The target is a DUF7674 domain-containing protein from Bacteroidota. Its site is mostly helical, mixes hydrophobic and charged side chains, and includes the end of the chain. The binder is a nanobody, and both chains are numbered sequentially, without an antibody scheme. All structures and binding changes here are computational predictions, not measurements.

Target sequence: MDELNKIDYFISQSLVNLLFNMVPECRCVFKFENNFPGEVYLFMNEFASFLSGEIEKSPTSDIVNNSFAFINKIGESSNLEVINILKIGVLEILYTSKNIDRKLVSDALSEKLQKYFLDFSRSYY

Starting nanobody: QVQLQESGGGLVQAGGSLRLSCAASGNISRIKAMGWYRQAPGKERELVASITRRGNTNYADSVKGRFTISRDNAKNTVYLQMNSLKPEDTAVYYCAASYSGLLEALATNRKLYFYWGQGTQVTVSS

Computed backbone of the complex, before any changes:
Amino acid sequence: MDELNKIDYFISQSLVNLLFNMVPECRCVFKFENNFPGEVYLFMNEFASFLSGEIEKSPTSDIVNNSFAFINKIGESSNLEVINILKIGVLEILYTSKNIDRKLVSDALSEKLQKYFLDFSRSYY
Amino acid sequence: QVQLQESGGGLVQAGGSLRLSCAASGNISRIKAMGWYRQAPGKERELVASITRRGNTNYADSVKGRFTISRDNAKNTVYLQMNSLKPEDTAVYYCAASYSGLLEALATNRKLYFYWGQGTQVTVSS
């Protein structure tokens, strides 16, 4: 159990650190609740909600571009837990957002992640 | 945030029935699924049943055919009808809620449930 807890903590800290390095603007949504060692899915859900708002407001902004750069970078991982965090923590939230264009999201994703993103149609239709 | 309030627990004789309720309140628009977990003394918390907003359900093998999960979308409330209760069903039952609607993931990944009720005791006497 201690080994699994250490791995989960390491993955969570690495994702948080990378996100804040690549998309520093999203820190504002986590300022009062920045303790995510055991709740990485919630952390990524909040990032996805932030990104949904930025896409609606300014879809070509540096914030949006850097957010997708982060998503595509972690999508290169061969670690199945990281990929699950990305799919369920971020991509599902973007897919189900009412106020953003799914084509815009799909076009910004790598080919691998486009497949995961579009597969959500099986769960939501 | 989301608050979950369970009710309906209690003491019942084996073979009896109980109906648990869980009302969700607060910022509930993002909740896509809810479920029931239980924890017996000295054991890990285990999934009993889950239901998505669209009405898709999943059950633990140990309760299939005896328990039924349902939801009232207008009241943001889920129910667990527990029939043919056995002493091994004795546990604290927790309501939980998720932003994911992926039924298979919800069945195997407890980390997807971000909100939990305080629990309600169910005791089944022989």
């Amino acid at each position: 159990m201690d080994e699994l807890n250490k791995i989960d903590y390491f993955i969570s800290q690495s994702l948080v650190n990378l996100l804040f390095n690549m998309v520093p603007e999203c820190r504002c949504v986590f300022k009062f609740e920045n303790n995510f060692p055991g709740e990485v899915y919630l952390f990524m859900n909040e990032f996805a909600s932030f990104l949904s708002g930025e896409i609606e407001k300014s879809p070509t902004s540096d914030i949006v571009n850097n957010s997708f750069a982060f998503i595509n970078k972690i999508g290169e991982s061969s670690n199945l837990e990281v990929i699950n965090i990305l799919k369920i923590g971020v991509l599902e939230i973007l897919y189900t957002s009412k106020n953003i264009d799914r084509k815009l999201v799909s076009d910004a994703l790598s080919e691998k992640l486009q497949k995961y993103f579009l597969d959500f149609s099986r769960s939501y239709y | 945030q989301v608050q979950l309030q369970e009710s309906g627990g209690g003491l019942v004789q084996a073979g009896g029935s109980l109906r648990l309720s869980c009302a969700a309140s607060g910022n509930i628009s993002r909740i896509k699924a809810m479920g029931w977990y239980r924890q017996a003394p000295g054991k890990e918390r285990e999934l009993v049943a889950s239901i998505t907003r669209r009405g898709n359900t999943n059950y633990a093998d140990s309760v299939k055919g005896r328990f039924t999960i349902s939801r009232d979308n207008a009241k943001n409330t889920v129910y667990l009808q527990m029939n043919s209760l056995k002493p091994e069903d004795t546990a604290v039952y927790y309501c939980a809620a998720s932003y994911s609607g992926l039924l298979e993931a919800l069945a195997t990944n407890r980390k997807l449930y971000f909100y939990w009720g305080q629990g309600t005791q169910v005791t089944v006497s022989s």

Initially, CDR3 supplies most contacts: binder S100 and G101 hydrogen-bond to target E92, while binder L112 and F114 lie against target Y41. In CDR1, R30 forms a salt bridge with target E46. Each trial modifies the best design so far, called the working design, and is compared with it.

Trial 1, Y99I/L102S/L103I in CDR3, is predicted to strengthen binding. Binder Y99 rests on target N45, whereas I99 lies against target Y41 and L42, suitable partners for a hydrophobic side chain. Binder S102 gives up leucine's packing on target E92 and F120, while I103 gains a backbone hydrogen bond to target S123. Elsewhere, binder S100 gains contact with target I88, and binder K32 releases target T96. No substitution can be credited alone, and all three are carried forward.

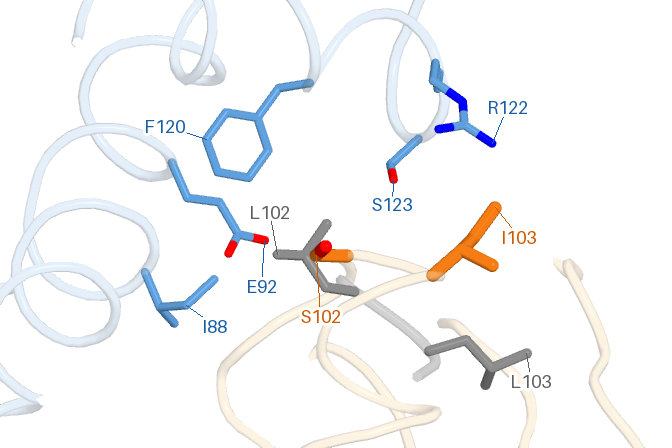
L102S and L103I near target I88, E92, F120 and S123, with old side chains gray, new ones orange and target residues blue. Throughout, dashed lines are the polar contacts of just the one model drawn; the description keeps to bonds found in a majority of the models.

Trial 2 makes the CDR3 substitution L112I and is predicted to strengthen binding. Leucine touches target Y41 and I88, while isoleucine here keeps only I88. The β-branched shape may fit better, although the contacts do not explain the gain. I112 joins the working design.

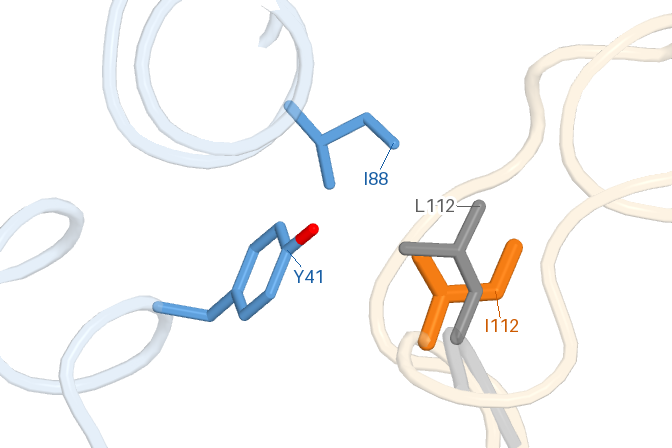
L112I beside target Y41 and I88.

In trial 3, R30L/I103K is predicted to weaken binding greatly. Binder residue 30 trades its salt bridge with target E46 for packing on target Y41 and L42. Binder K103 still touches target S123 but lacks the backbone hydrogen bond. The nanobody shifts, and its G101 loses a bond to target Y124. The new hydrophobic contact apparently cannot replace these polar links.

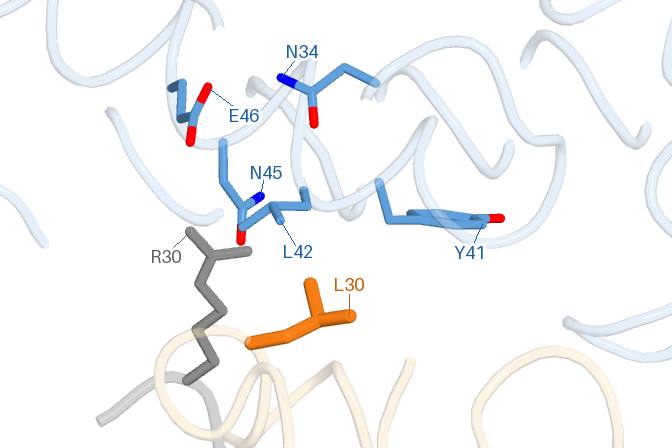
R30L near target Y41, L42, N45 and E46.

Trial 4, S100D/G101H in CDR3, is predicted to weaken binding sharply. In the working design, both residues hydrogen-bond to target E92, and the glycine backbone also bonds to target Y124. The variant has no reliably modelled pose. Plausibly, aspartate repels the target glutamate, while histidine crowds a close backbone approach.

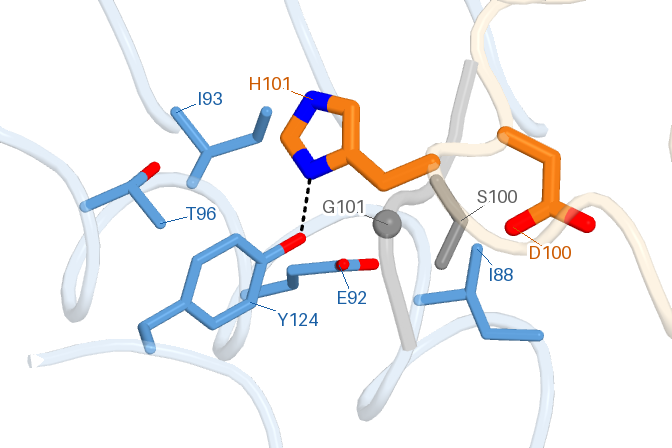
S100D and G101H with target I88, E92, T96 and Y124.

For trial 5, I99L/S100I/F114V, the prediction is much weaker binding. Binder I99 and F114 normally cover target Y41 and L42. The substitutions reshape and shrink that cover, and also remove the serine hydroxyl beside target E92. The variant cannot be placed with confidence, so the cause remains uncertain.

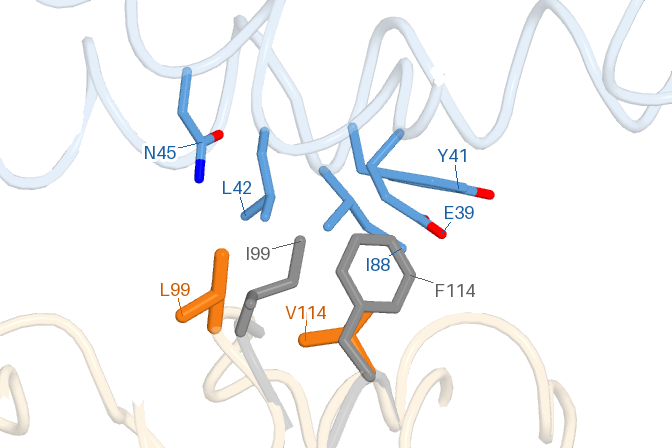
I99L and F114V laid onto the earlier design's pose, near target E39, Y41 and L42.

Trial 6, I99M/S100R/Y115F, is also predicted to weaken binding greatly, and gives no dependable pose. Arginine could in principle pair with target E92, but may be too large for the space serine occupies against target I88. Methionine brings a more flexible chain to position 99, while binder Y115 only grazes target L42 before its substitution.

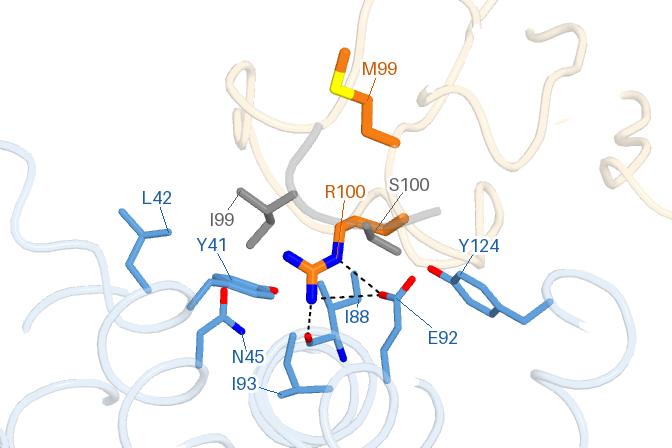
S100R and I99M among target Y41, L42, I88 and E92.

In trial 7, F114T alone is predicted to weaken binding markedly. The CDR3 phenylalanine spans target E39, Y41 and L42, whereas threonine reaches only L42. Binder G101 and I103 also lose their backbone bonds to target Y124 and S123. The broad ring therefore seems to help seat the whole loop.

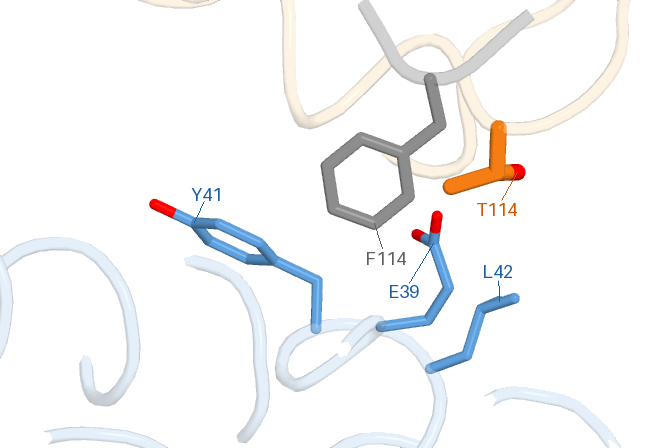
F114T beside target E39, Y41 and L42.

Trial 8 combines R54F/I99M/I103S and is predicted to weaken binding severely. Beforehand, R54 in CDR2 lies against target Y124 and Y125, binder I99 against target Y41 and L42, and binder I103 against target S123. With no trustworthy pose, the effects of lost charge, altered shape and reduced bulk cannot be separated.

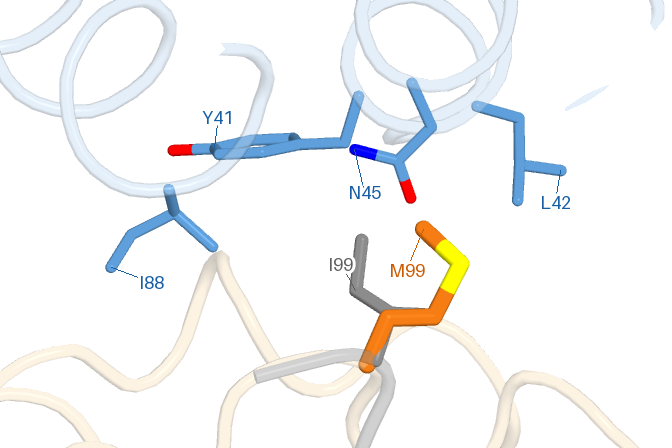
I99M near target Y41, L42, N45 and I88.

Trial 9, S100A/K111Y, is predicted to weaken binding greatly. Alanine is small but has no hydroxyl to offer target E92, and tyrosine cannot reproduce the CDR3 lysine's salt bridges with target D8 and E81. Either loss may matter, but the variant's placement is unresolved.

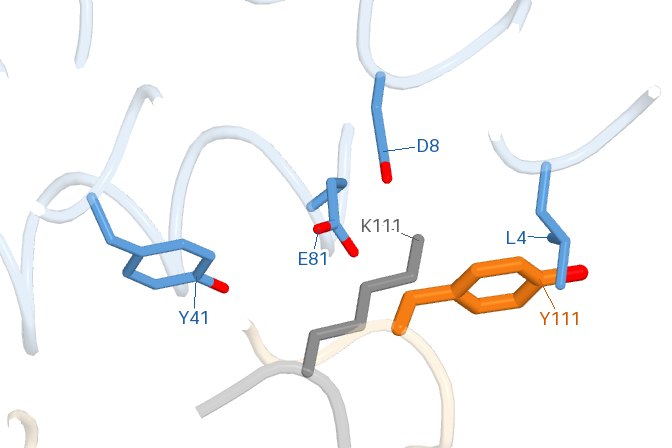
K111Y superimposed on the earlier design's pose, with target D8, Y41 and E81.

In trial 10, S100A/S102D/N109R is expected to leave binding far weaker, again without a reliable pose. Binder S102 and N109 make only glancing contacts in the working design. Besides the lost hydroxyl at position 100, like charges may be at fault: aspartate would sit near target E92, and arginine near target K87.

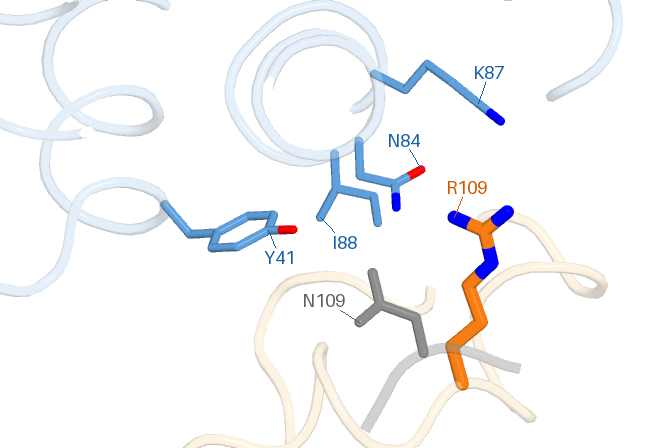
N109R laid onto the earlier design's pose, near target Y41, N84, K87 and I88.

Trial 11, I99T/S102N, is predicted to weaken binding. Threonine hydrogen-bonds to target N45 in place of isoleucine's packing on target Y41 and L42. Asparagine settles against target I88 and F120, making more contact than serine does. These gains may not repay the loss of hydrophobic cover and the cost of burying polar groups.

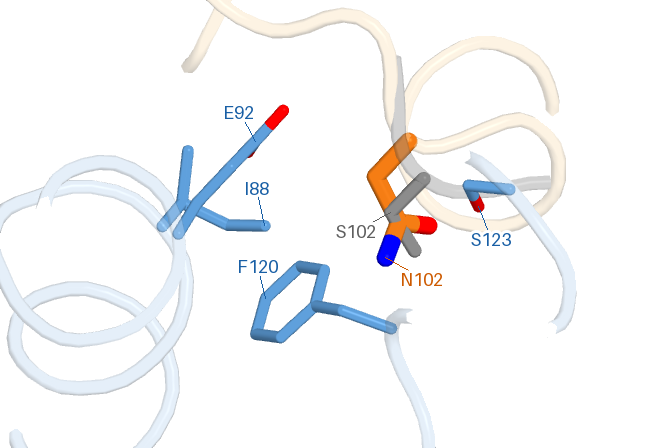
S102N with target I88, E92, F120 and S123.

Trial 12 introduces E104L in CDR3, which is predicted to weaken binding sharply. Glutamate only brushes target K87, and leucine finds no stable partner. Lost attraction to the lysine may contribute, but the contacts do not account for so large an effect.

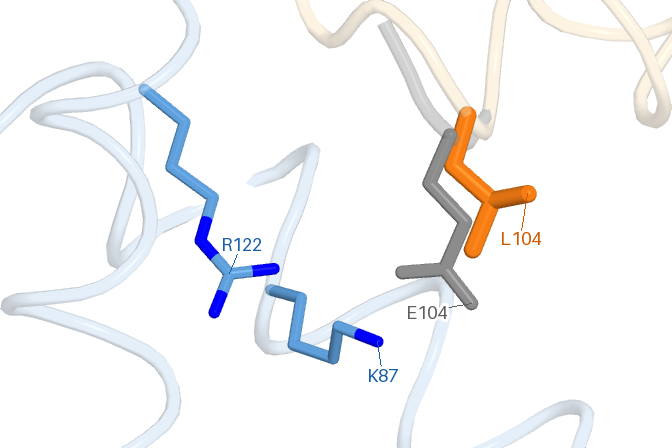
E104L near target K87 and R122.

With K32F/S100G/N109L, trial 13 is predicted to weaken binding greatly. Beforehand, K32 in CDR1 lightly touches target Y124, and binder N109 skims target Y41, N84 and I88. Both become hydrophobic, while glycine removes the side chain facing target E92 and may loosen CDR3. No convincing pose emerges to distinguish these effects.

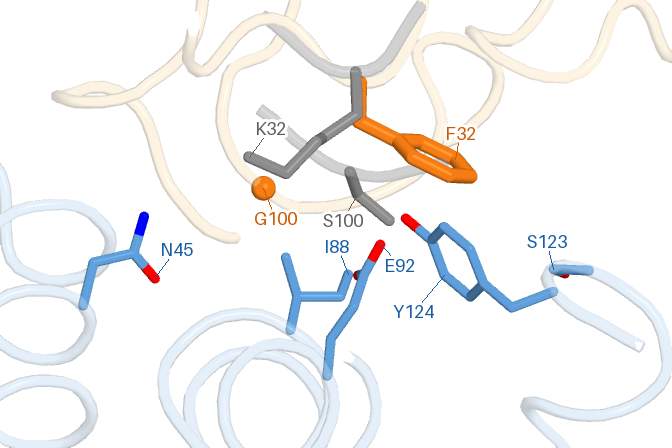
S100G and K32F overlaid on the earlier design's pose, with target I88, E92 and Y124.

Trial 14, T52N/K111Q, is predicted to strengthen binding. In CDR2, N52 just reaches target S123, where threonine has no steady contact. Binder Q111 gives up the salt bridges with target D8 and E81, so these appear dispensable. The benefit may arise elsewhere: binder R54 gains a hydrogen bond to the target S121 backbone, binder I103 meets target R122, and binder E104 forms a salt bridge with target K87. Both substitutions enter the working design.

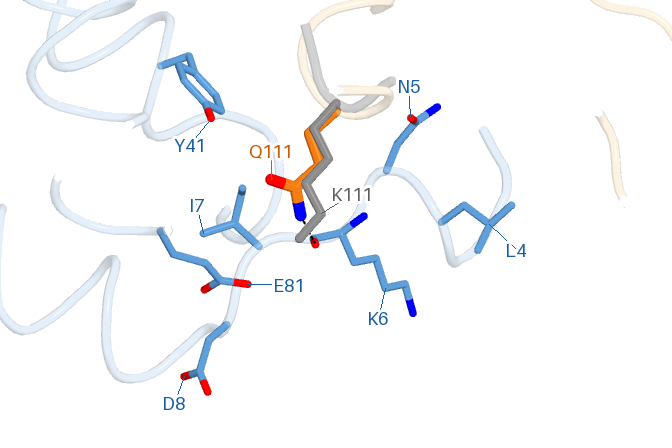
K111Q near target D8, Y41 and E81.

In trial 15, the CDR3 substitution R110G is predicted to weaken binding. Neither residue contacts the target steadily, yet the nanobody shifts, perhaps because glycine makes the loop more flexible. Binder N52 and N56 gain contacts, but binder R54 loses its bonds to the backbone of target S121 and Y124 and approaches the like-charged target R102.

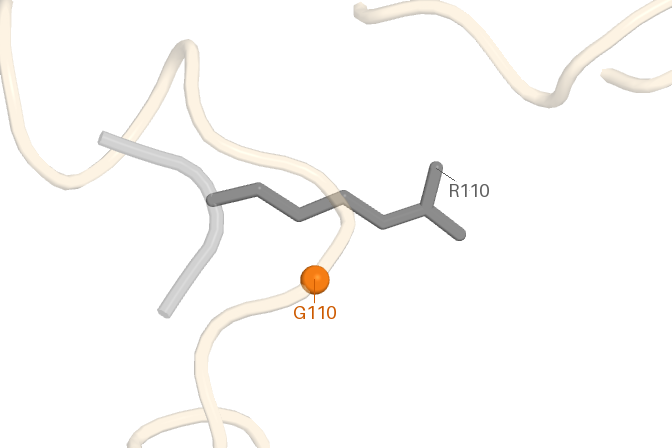
R110G with the old binder laid onto the new pose, and no target residue near enough to draw.

Trial 16, R54T/E104P/R110L, is predicted to weaken binding severely. Threonine still touches target Y124 but lacks arginine's hydrogen bonds to the target backbone, and proline cannot pair with target K87. Leucine gains contact with target N84, but the pose moves and binder R30 parts from target E46. The combined loss of polar links probably outweighs the new contacts.

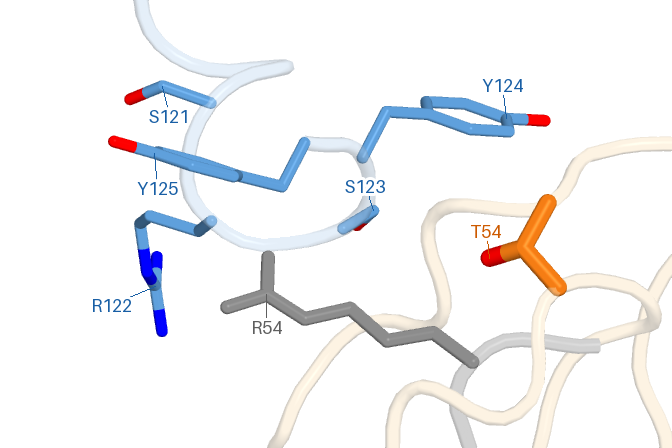
R54T beside target S121 through Y125.

Trial 17 tests S102E, which is predicted to weaken binding. Serine sits loosely by target E92, F120 and S123, whereas glutamate rests on F120 with the nanobody in a different pose. Added bulk or repulsion from target E92 could drive the rearrangement.

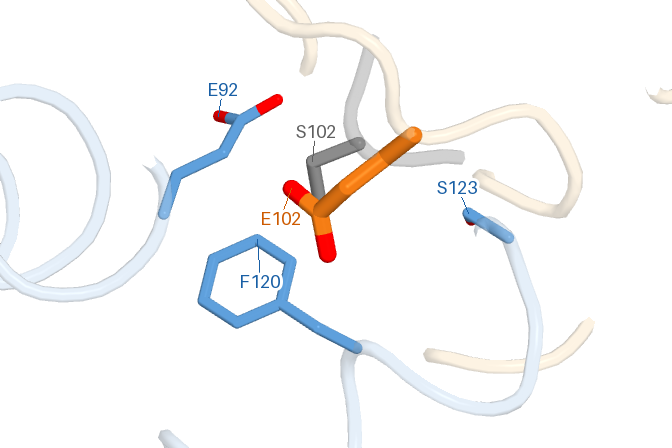
S102E near target E92, F120 and S123.

In trial 18, R54I/N109Q/Y113R is predicted to weaken binding. Isoleucine keeps contact with target Y124 but loses arginine's bonds to the target backbone. Glutamine drops the hydrogen bond that binder N109 makes to target Y41, and binder position 113 has no steady contact before or after. The pose shifts, taking binder F114 off target G38 and L42, which may add to the loss.

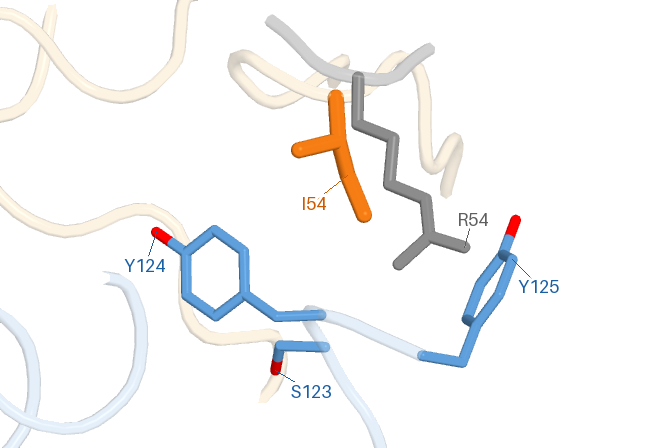
R54I with the old binder laid onto the new pose, beside target S123, Y124 and Y125.

The best design is that of trial 14, carrying T52N/Y99I/L102S/L103I/K111Q/L112I. It is predicted to bind far more strongly than the starting nanobody, and its interface is modelled with confidence.

Final nanobody: QVQLQESGGGLVQAGGSLRLSCAASGNISRIKAMGWYRQAPGKERELVASINRRGNTNYADSVKGRFTISRDNAKNTVYLQMNSLKPEDTAVYYCAASISGSIEALATNRQIYFYWGQGTQVTVSS

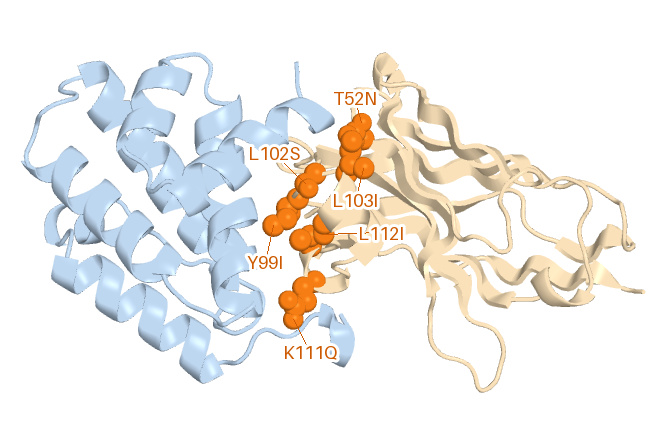
The final complex, with the target pale blue, the binder pale orange and side chains that differ from the start as orange spheres.

Against this target, the predictions favor hydrophobic cover of target Y41, L42 and I88, supplied by isoleucines at binder positions 99 and 112 and an aromatic ring at 114. Beside target E92, they favor small, uncharged binder residues: S100 and G101 for hydrogen bonds, and serine at 102. Every variant replacing S100 lacks a reliable pose, although none changes it alone. The target's C-terminal stretch is held by binder I103 and by the long, hydrogen-bond-donating R54. Around this core, binder R30 and E104 complement the charges of target E46 and K87, and binder N109 hydrogen-bonds to target Y41. The predictions disfavor bulky or acidic residues near target E92, small replacements for binder F114, hydrophobic replacements for binder R30, R54 or E104, and glycine at binder position 110, even though that position makes no steady contact in the final design.